A glutamate on one of the target's helices draws more of the starting nanobody's side chains than any other residue of the site. The target is a gamma-glutamylcyclotransferase family protein from the sponge Amphimedon queenslandica. Every structure and binding effect here is a prediction, and nothing has been measured.

Target: MASRIFVYGTLKRGEWNHHLMTNKDNGYAALISEGRLVRPYPVVIMAVEGKKYGYSPRLLPEMPPDKPENIVNGELYEVDSNMLAVLDELETHPIRYKRLQTQCILTGTPSDKFPELAKGSTVDCEVYFYNQVKPEHYLLPFISNFKSADVAD

Starting nanobody: QVQLVESGGGLVQAGGSLRLSCAASGSTLSSYLAGWYRQAPGKQREVVATSYTEDNAVYADSVKGRFTISRDNDKNTVDLQMNNLKPEDTADYYCRASGVGYGGRWISYWGQGTQVTVSS

Predicted structure:
């Protein structure tokens, strides 16, 4: 059974956890395309005190009405049930992050493996929303494009 | 090759406390996401609390404020302090450790479980 997962953080190509997606021992994952979420949401970066890799992007479940709409860019993947289980555990679904249904718009040309899709297609998918939200989290700057911090710097 | 052994379960009156302990052997827990799951009769197993580090704990809403997870890297343990227990906390409690193993594979281990019964 295949699922479509939109990733906006450390699972993206070039980011710290992407290696989990590419290791076939974890399951199947295939990049469909770059994309953006149809609906706006905040994405905030939170430092975890005392951790070397302490920056974590967190997708918050509501846009504050008094703030400009935030575009969330990322990547859409097709994954099997084994890979989905790995991702759910990494994200501690459903308590740390909750995986919910949403839609994204493809902003790149889809992989040849998905001939039914095109740039600009709207695709049903799931995304991990942070599930430990507090009011002060909405005071952090909203970002559209996450990039991992370099640990060595 | 990691073995997880739970202890500390038992029968307790509502409002009481128990401390569950999970001791790991075969590898250090410091490199793992570790925590506690539970399974009540007739229900699916659910996450109760997990952490990557001593300062990175998350809790299910149903136990937040009552349960505290703690790690002791020197003893290689992850413990669950359960306070103000309620009958709905009755379940088998399981320790779990997961992380990136040799070759980048996601690996996971379960303990055998320890029974907690909370009487009204």
């Amino acid at each position: 059974m295949a699922s479509r997962i939109f990733v906006y953080g450390t699972l993206k190509r070039g980011e710290w956890n992407h290696h989990l997606m590419t290791n076939k021992d974890n399951g199947y994952a295939a990049l469909i395309s770059e994309g953006r979420l149809v609906r706006p949401y905040p994405v905030v970066i939170m430092a975890v005190e005392g951790k070397k890799y302490g920056y974590s992007p967190r997708l918050l479940p509501e846009m504050p009405p008094d703030k400009p709409e935030n575009i969330v860019n990322g990547e859409l993947y097709e994954v099997d049930s084994n890979m989905l289980a790995v991702l759910d555990e990494l994200e501690t679904h459903p308590i740390r992050y909750k995986r919910l249904q949403t839609q994204c718009i493809l902003t790149g040309t889809p992989s040849d493996k998905f001939p039914e899709l095109a740039k600009g297609s709207t695709v049903d998918c799931e995304v991990y929303f942070y599930n430990q939200v507090k009011p002060e989290h909405y005071l952090l700057p909203f970002i559209s494009n996450f990039k991992s911090a370099d640990v060595a710097d | 090759q990691v073995q997880l052994v739970e202890s500390g379960g038992g029968l307790v009156q509502a409002g009481g406390s128990l401390r569950l302990s999970c001791a790991a052997s075969g590898s250090t827990l410091s490199s793992y996401l570790a925590g506690w799951y539970r399974q009540a009769p007739g229900k699916q197993r659910e996450v109760v609390a997990t952490s990557y580090t001593e300062d990175n704990a998350v809790y299910a809403d149903s136990v937040k404020g009552r349960f505290t997870i703690s790690r002791d890297n020197d003893k290689n343990t992850v413990d669950l302090q359960m306070n103000n227990l309620k009958p709905e906390d009755t379940a088998d409690y399981y320790c779990r450790a997961s992380g990136v193993g040799y070759g980048g594979r996601w690996i996971s281990y379960w303990g055998q479980g320890t029974q907690v019964t909370v009487s009204s």

Numbering runs sequentially along each chain. The glutamate is target Glu89, and both partners have an Arg96. Edits always name binder residues, and each mutant is built on and compared with the reference, the best design so far.

## Mutant 1: positions 50 and 103

In CDR2, Thr50 rests against target Thr92, while in CDR3 the Gly103 backbone hydrogen-bonds to target Asn23. What does Thr50→Tyr/Gly103→Arg do?

Result: It scores far below the reference, with no reliable pose. Either larger side chain might crowd the interface.

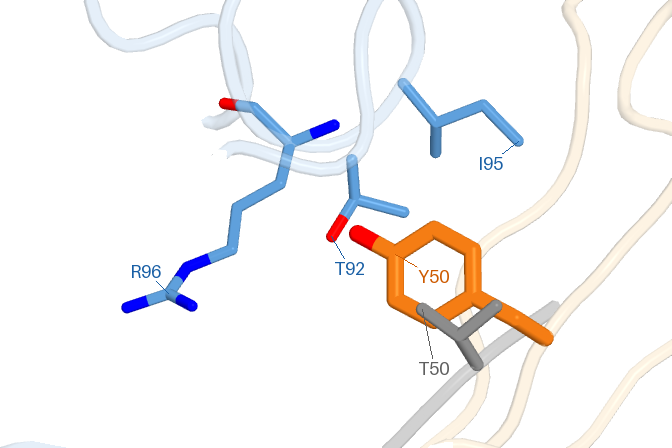
Thr50→Tyr near target Thr92, Ile95 and Arg96, with the old side chain gray, the new one orange and target residues blue. Dashes in these pictures mark polar contacts in a single prediction; only those that persist from model to model count as bonds in the text.

## Mutant 2: positions 55 and 98

Asp55 in CDR2 grazes target Glu49, and Ser98 in CDR3 hydrogen-bonds to target Glu89. How does Asp55→Gly/Ser98→Ala fare?

Result: The pair is predicted to be very damaging, and its placement is uncertain. Alanine lacks the hydroxyl for that bond, though losing the aspartate may also matter.

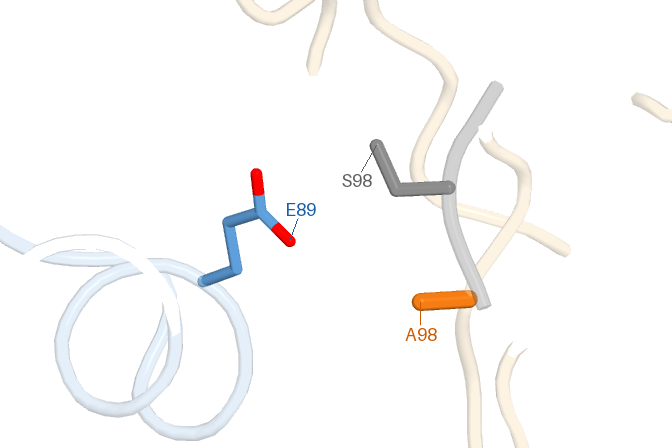
Ser98→Ala beside target Glu89.

## Mutant 3: positions 52 and 104

Tyr52 in CDR2 hydrogen-bonds to the backbone of target Leu90, and the Gly104 backbone in CDR3 bonds to target Asn23. What follows from Tyr52→Asn/Gly104→Pro?

Result: The mutant badly underperforms in silico, without a trustworthy pose. Proline restricts the backbone and has no amide hydrogen, so it may distort CDR3, but neither edit is isolated.

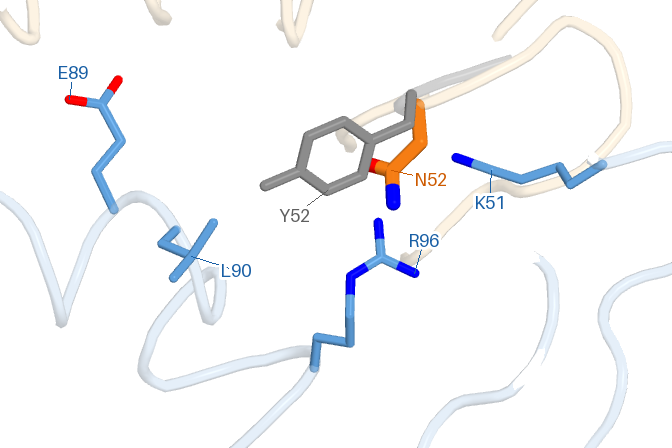
Tyr52→Asn, laid onto the earlier pose, near target Lys51, Glu89, Leu90 and Arg96.

## Mutant 4: position 58

Val58 in CDR2 lies against target Ile95, Arg96 and Gln132. What does one extra carbon, Val58→Ile, do here?

Result: The score falls far below the reference, and no dependable pose emerges. Valine may already fill the available space.

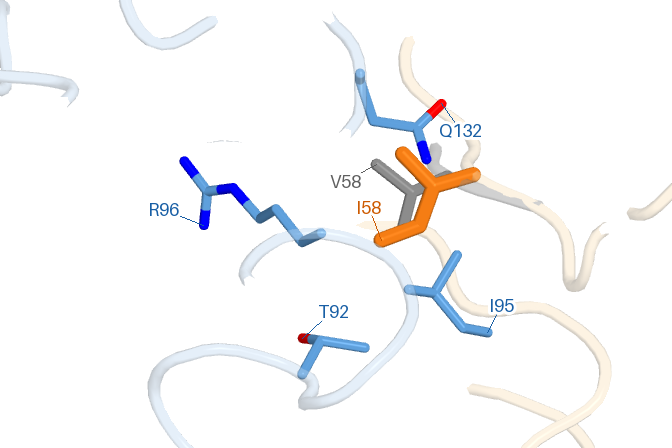
Val58→Ile among target Thr92, Ile95, Arg96 and Gln132.

## Mutant 5: position 108

Ser108 in CDR3 is another hydrogen-bond partner of target Glu89. What happens with Ser108→Gly?

Result: The edit is predicted to be advantageous, and this mutant becomes the reference. Glycine makes no lasting target contact, so the contacts do not explain the gain. Perhaps its flexibility helps the loop settle while other partners satisfy the glutamate.

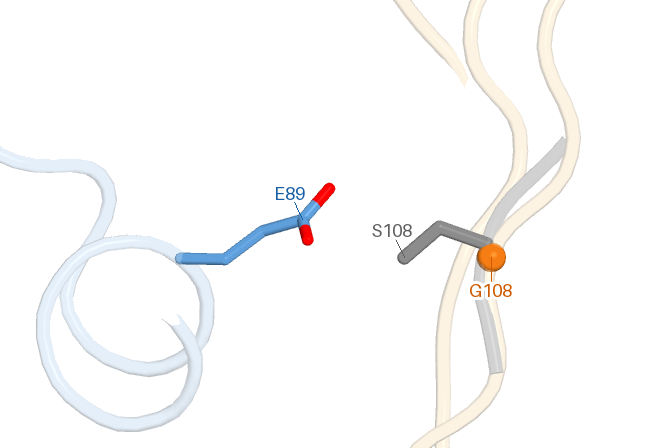
Ser108→Gly beside target Glu89.

## Mutant 6: positions 104 and 105

Gly104 now only brushes target His19, Leu20, Asn23 and Asn26, and Arg105 leans on target Asp25. How does the hydrophobic pair Gly104→Val/Arg105→Ile compare?

Result: It scores far lower and cannot be placed with confidence. Branched side chains may hinder the loop's shape, and a positive charge beside an aspartate is gone.

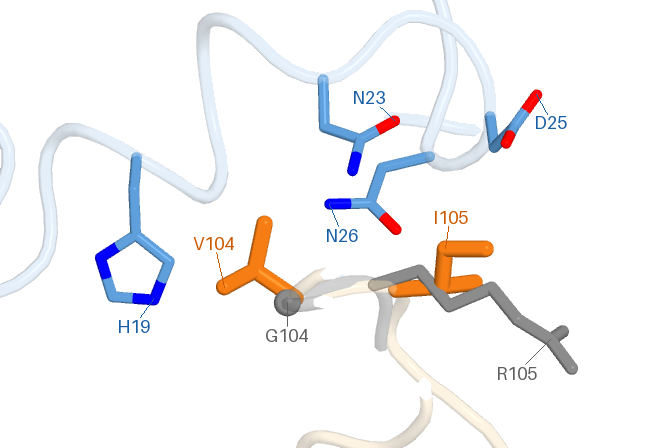
Gly104→Val/Arg105→Ile near target His19, Asn23, Asp25 and Asn26.

## Mutant 7: positions 52, 103 and 104

Tyr52 now just reaches target Arg96, Gly103 bonds to target Asn23, and Gly104 skims the same patch. What about Tyr52→Leu/Gly103→Trp/Gly104→Asn?

Result: Heavy damage is predicted. Yet Leu52 packs against target Arg96, Trp103 keeps the backbone bond, and Asn104 meets target His19 while its backbone bonds to target Asn23 and Asn26. Strain from replacing the glycines could outweigh these contacts.

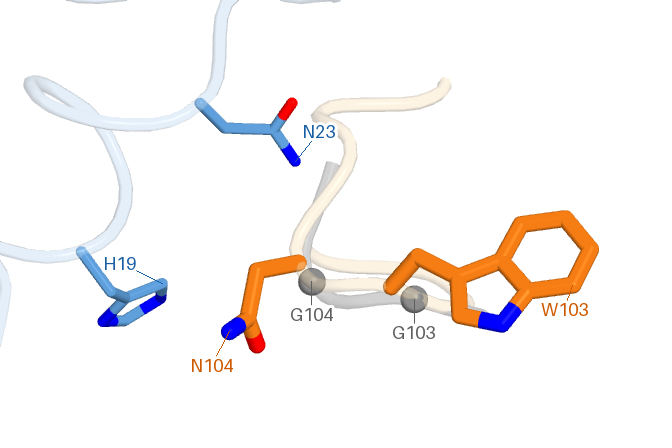
Gly103→Trp/Gly104→Asn near target His19 and Asn23.

## Mutant 8: positions 33 and 52

Leu33 in CDR1 lightly touches target Glu89, as Tyr52 does target Arg96. Where does Leu33→Ile/Tyr52→Ser land?

Result: It outperforms the reference in silico and replaces it. Ile33 grazes target Glu89 and Leu90, and Ser52 has no stable contact. Binder Asp55, however, gains a salt bridge to target Arg58 and packing against target Val48 and Arg96. A smaller residue 52 may let CDR2 approach, although the two edits share the credit.

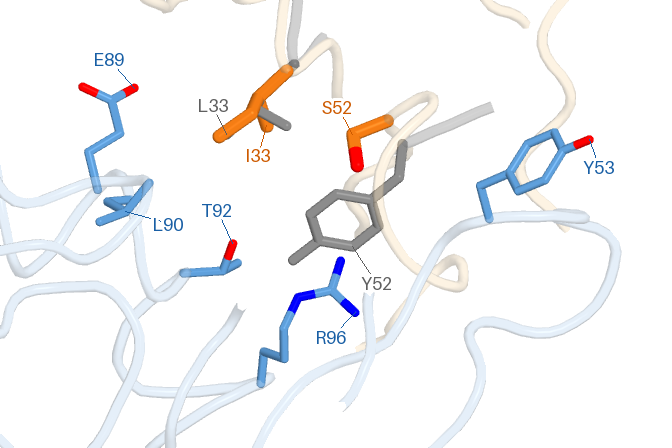
Leu33→Ile/Tyr52→Ser near target Tyr53, Glu89, Leu90, Thr92 and Arg96.

## Mutant 9: position 58

Val58 still sits against target Ile95, Arg96 and Gln132. How does Val58→Ile behave in this background?

Result: It scores below the reference. Isoleucine adds contact with target Thr92, and binder Glu54 reaches target Lys51, but more contact need not mean better fit. Both attempts suggest a space sized for valine.

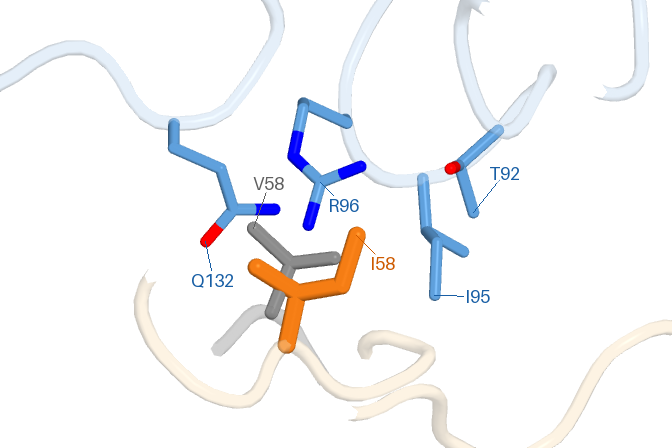
Val58→Ile with target Thr92, Ile95, Arg96 and Gln132.

## Mutant 10: position 56

Asn56 in CDR2 packs against target Glu49 and bonds to its backbone, while its own backbone bonds to target Arg96. What does the charge of Asn56→Asp change?

Result: The edit is predicted to be tolerated, scoring about level, and is not kept. Only the backbone bond survives, suggesting that the contacts with target Glu49 are dispensable.

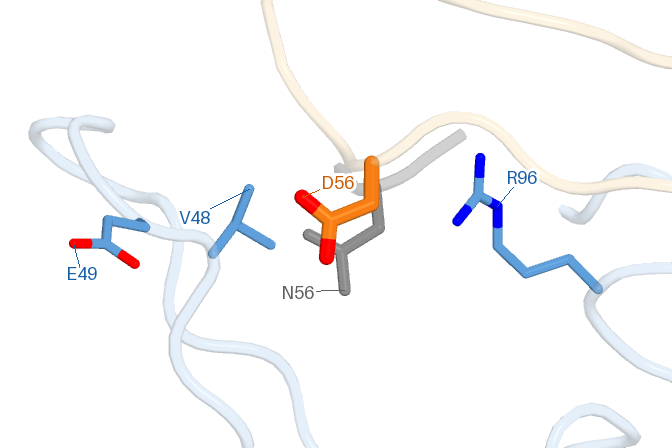
Asn56→Asp near target Val48, Glu49 and Arg96.

## Mutant 11: positions 55 and 96

Asp55 forms salt bridges with target Arg58 and Arg96, and the binder's own Arg96, in CDR3, forms one with target Glu89. What comes of Asp55→Asn/Arg96→Pro?

Result: The mutant scores far below the reference and lacks a credible pose. Both charges behind those bridges disappear, and proline may also disturb the base of CDR3.

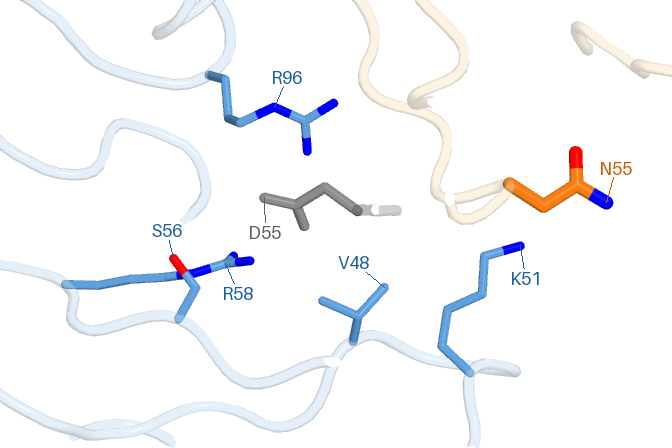
Asp55→Asn, laid onto the earlier pose, near target Val48, Lys51, Ser56, Arg58 and Arg96.

## Mutant 12: positions 50, 59 and 96

Thr50 contacts target Thr92, Tyr59 in CDR2 brushes target Ile95 and Gln132, and binder Arg96 pairs with target Glu89. How does Thr50→Gln/Tyr59→Val/Arg96→Tyr score?

Result: It underperforms by a wide margin in silico. Gln50 adds a hydrogen bond to target Thr92 and Val59 remains peripheral, but Tyr96 holds no contact. Binder Lys64 also loses its bond to target Gln132. The missing salt bridge is a plausible cause, though not isolated.

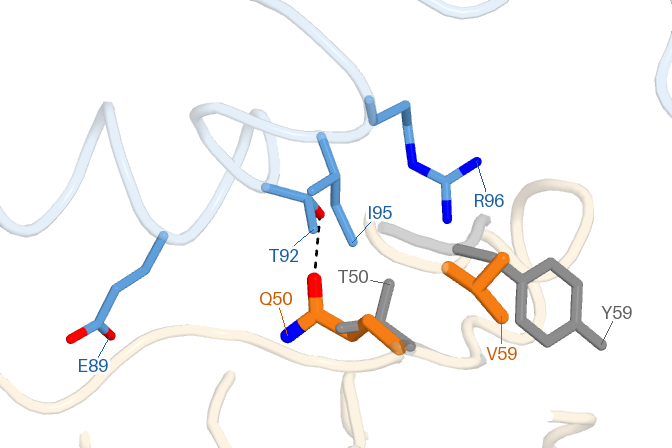
Thr50→Gln/Tyr59→Val near target Glu89, Thr92, Ile95 and Arg96.

## Mutant 13: positions 53 and 55

Thr53 in CDR2 grazes target Lys51, and Asp55 bridges the two target arginines. What is the effect of Thr53→Ser/Asp55→Ser?

Result: The pair is predicted to be damaging. Neither serine keeps a steady contact, and a short, neutral hydroxyl is probably a poor substitute for a carboxylate beside arginines.

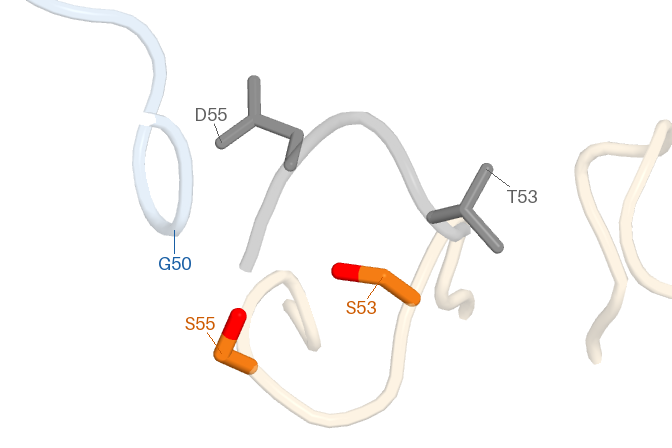
Thr53→Ser/Asp55→Ser near target Gly50, with the old binder laid onto the new pose.

## Mutant 14: positions 31, 56 and 102

Ser31 in CDR1 and Tyr102 in CDR3 make no lasting target contact, while Asn56 touches target Glu49 and Arg96. What does Ser31→Ile/Asn56→Asp/Tyr102→Arg bring?

Result: It scores above the reference, and all three edits are carried forward. Ile31 and Arg102 make no steady contact either, and Asp56 keeps only its backbone bond to target Arg96.

Elsewhere, binder Tyr32 gains a hydrogen bond to target His19, and the backbones of Ser52 and Thr53 bond to target Lys51 and Lys52, respectively. Some packing on target His19, Val48 and Glu89 is lost. Since Asn56→Asp alone was neutral, the other edits or the combination may reseat the loops.

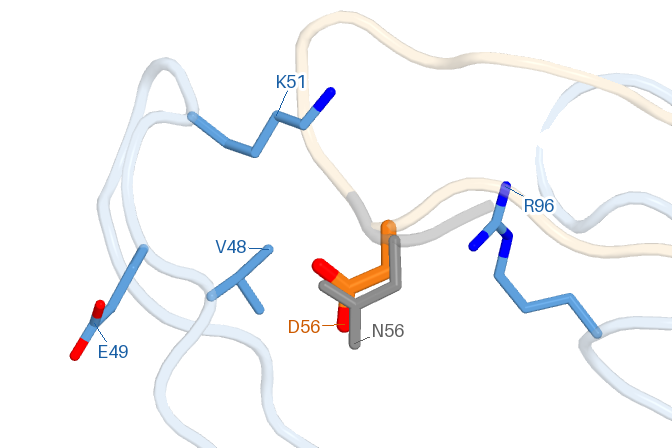
Asn56→Asp near target Val48, Glu49, Lys51 and Arg96.

## Mutant 15: positions 52, 55 and 56

Ser52 bonds to target Lys51, Asp55 pairs with target Arg58 and Arg96, and the Asp56 backbone bonds to that same Arg96. How does Ser52→Tyr/Asp55→Gly/Asp56→Asn compare?

Result: Its score drops far below the reference. Tyr52 bonds to target Thr92 and packs against target Arg96, but Gly55 and Asn56 make only glancing contacts, and the bonds to target Asn17 and Lys52 vanish. Added bulk and lost charge may together displace CDR2.

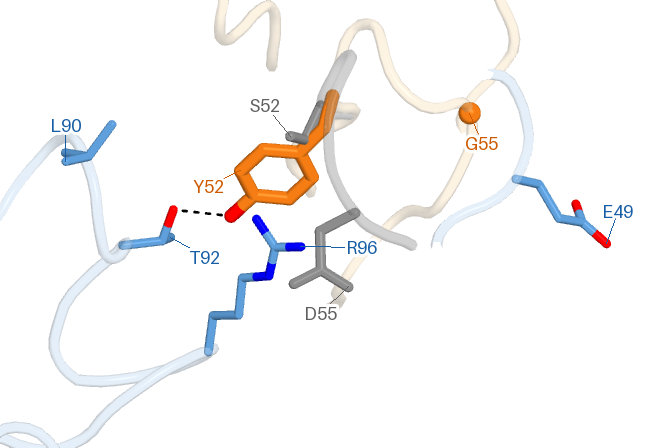
Ser52→Tyr/Asp55→Gly near target Glu49, Leu90, Thr92 and Arg96, with the old binder laid onto the new pose.

## Mutant 16: positions 53 and 103

Thr53 shares a backbone-to-backbone hydrogen bond with target Lys52, and Gly103 bonds to target Asn23. What happens with Thr53→Trp/Gly103→Asn?

Result: The mutant underperforms in silico and is set aside. Asn103 preserves its bond, whereas Trp53 loses its own and merely brushes target Lys51 and Lys52. The large ring may keep the backbones apart, though the glycine replacement could contribute.

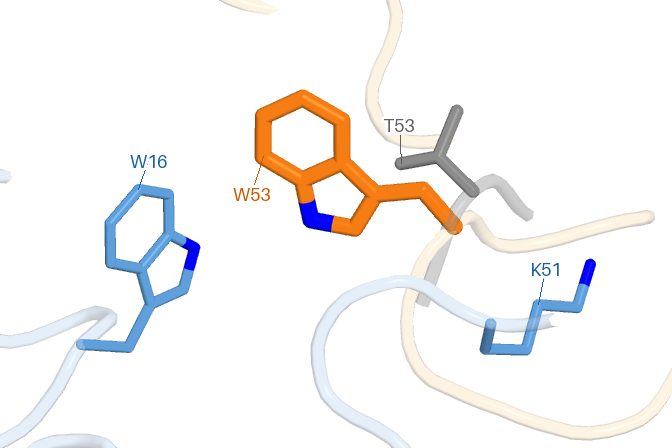
Thr53→Trp near target Trp16 and Lys51.

## What does this target want?

Mutant 14 is the best design, scoring far above the start with a confidently predicted interface. It carries Ser31→Ile/Leu33→Ile/Tyr52→Ser/Asn56→Asp/Tyr102→Arg/Ser108→Gly.

Final nanobody: QVQLVESGGGLVQAGGSLRLSCAASGSTLSIYIAGWYRQAPGKQREVVATSSTEDDAVYADSVKGRFTISRDNDKNTVDLQMNNLKPEDTADYYCRASGVGRGGRWIGYWGQGTQVTVSS

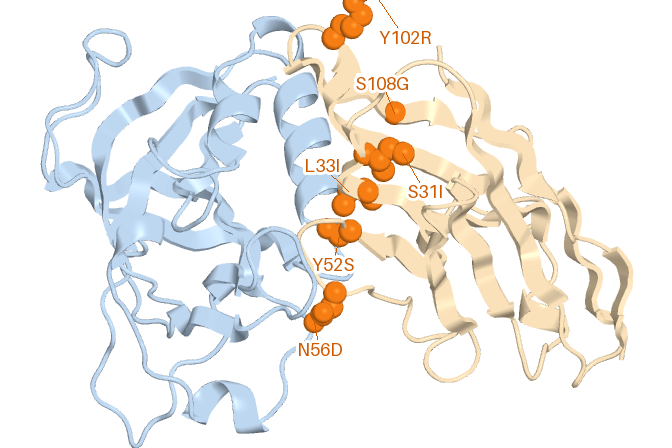
The final complex, with the target pale blue, the binder pale orange and side chains that differ from the start as orange spheres.

The predictions favor complementary charges at two places: binder Arg96 against target Glu89, supported by hydrogen bonds from Ser98 and Trp106, and binder Asp55 against target Arg58 and Arg96. Trp106, never edited, also covers target Leu20, Val86 and Leu90.

Around these anchors they favor compact binder residues: threonine at 50 and 53, serine at 52, valine at 58 against target Ile95, and glycine at 108 and at 103 and 104, whose backbones meet target Asn23. Only the preferences at 58 and 108 rest on single edits.

They argue against neutralizing the salt bridges, enlarging these compact residues, or introducing proline into CDR3, and several mutants show that extra contacts alone do not improve predicted binding.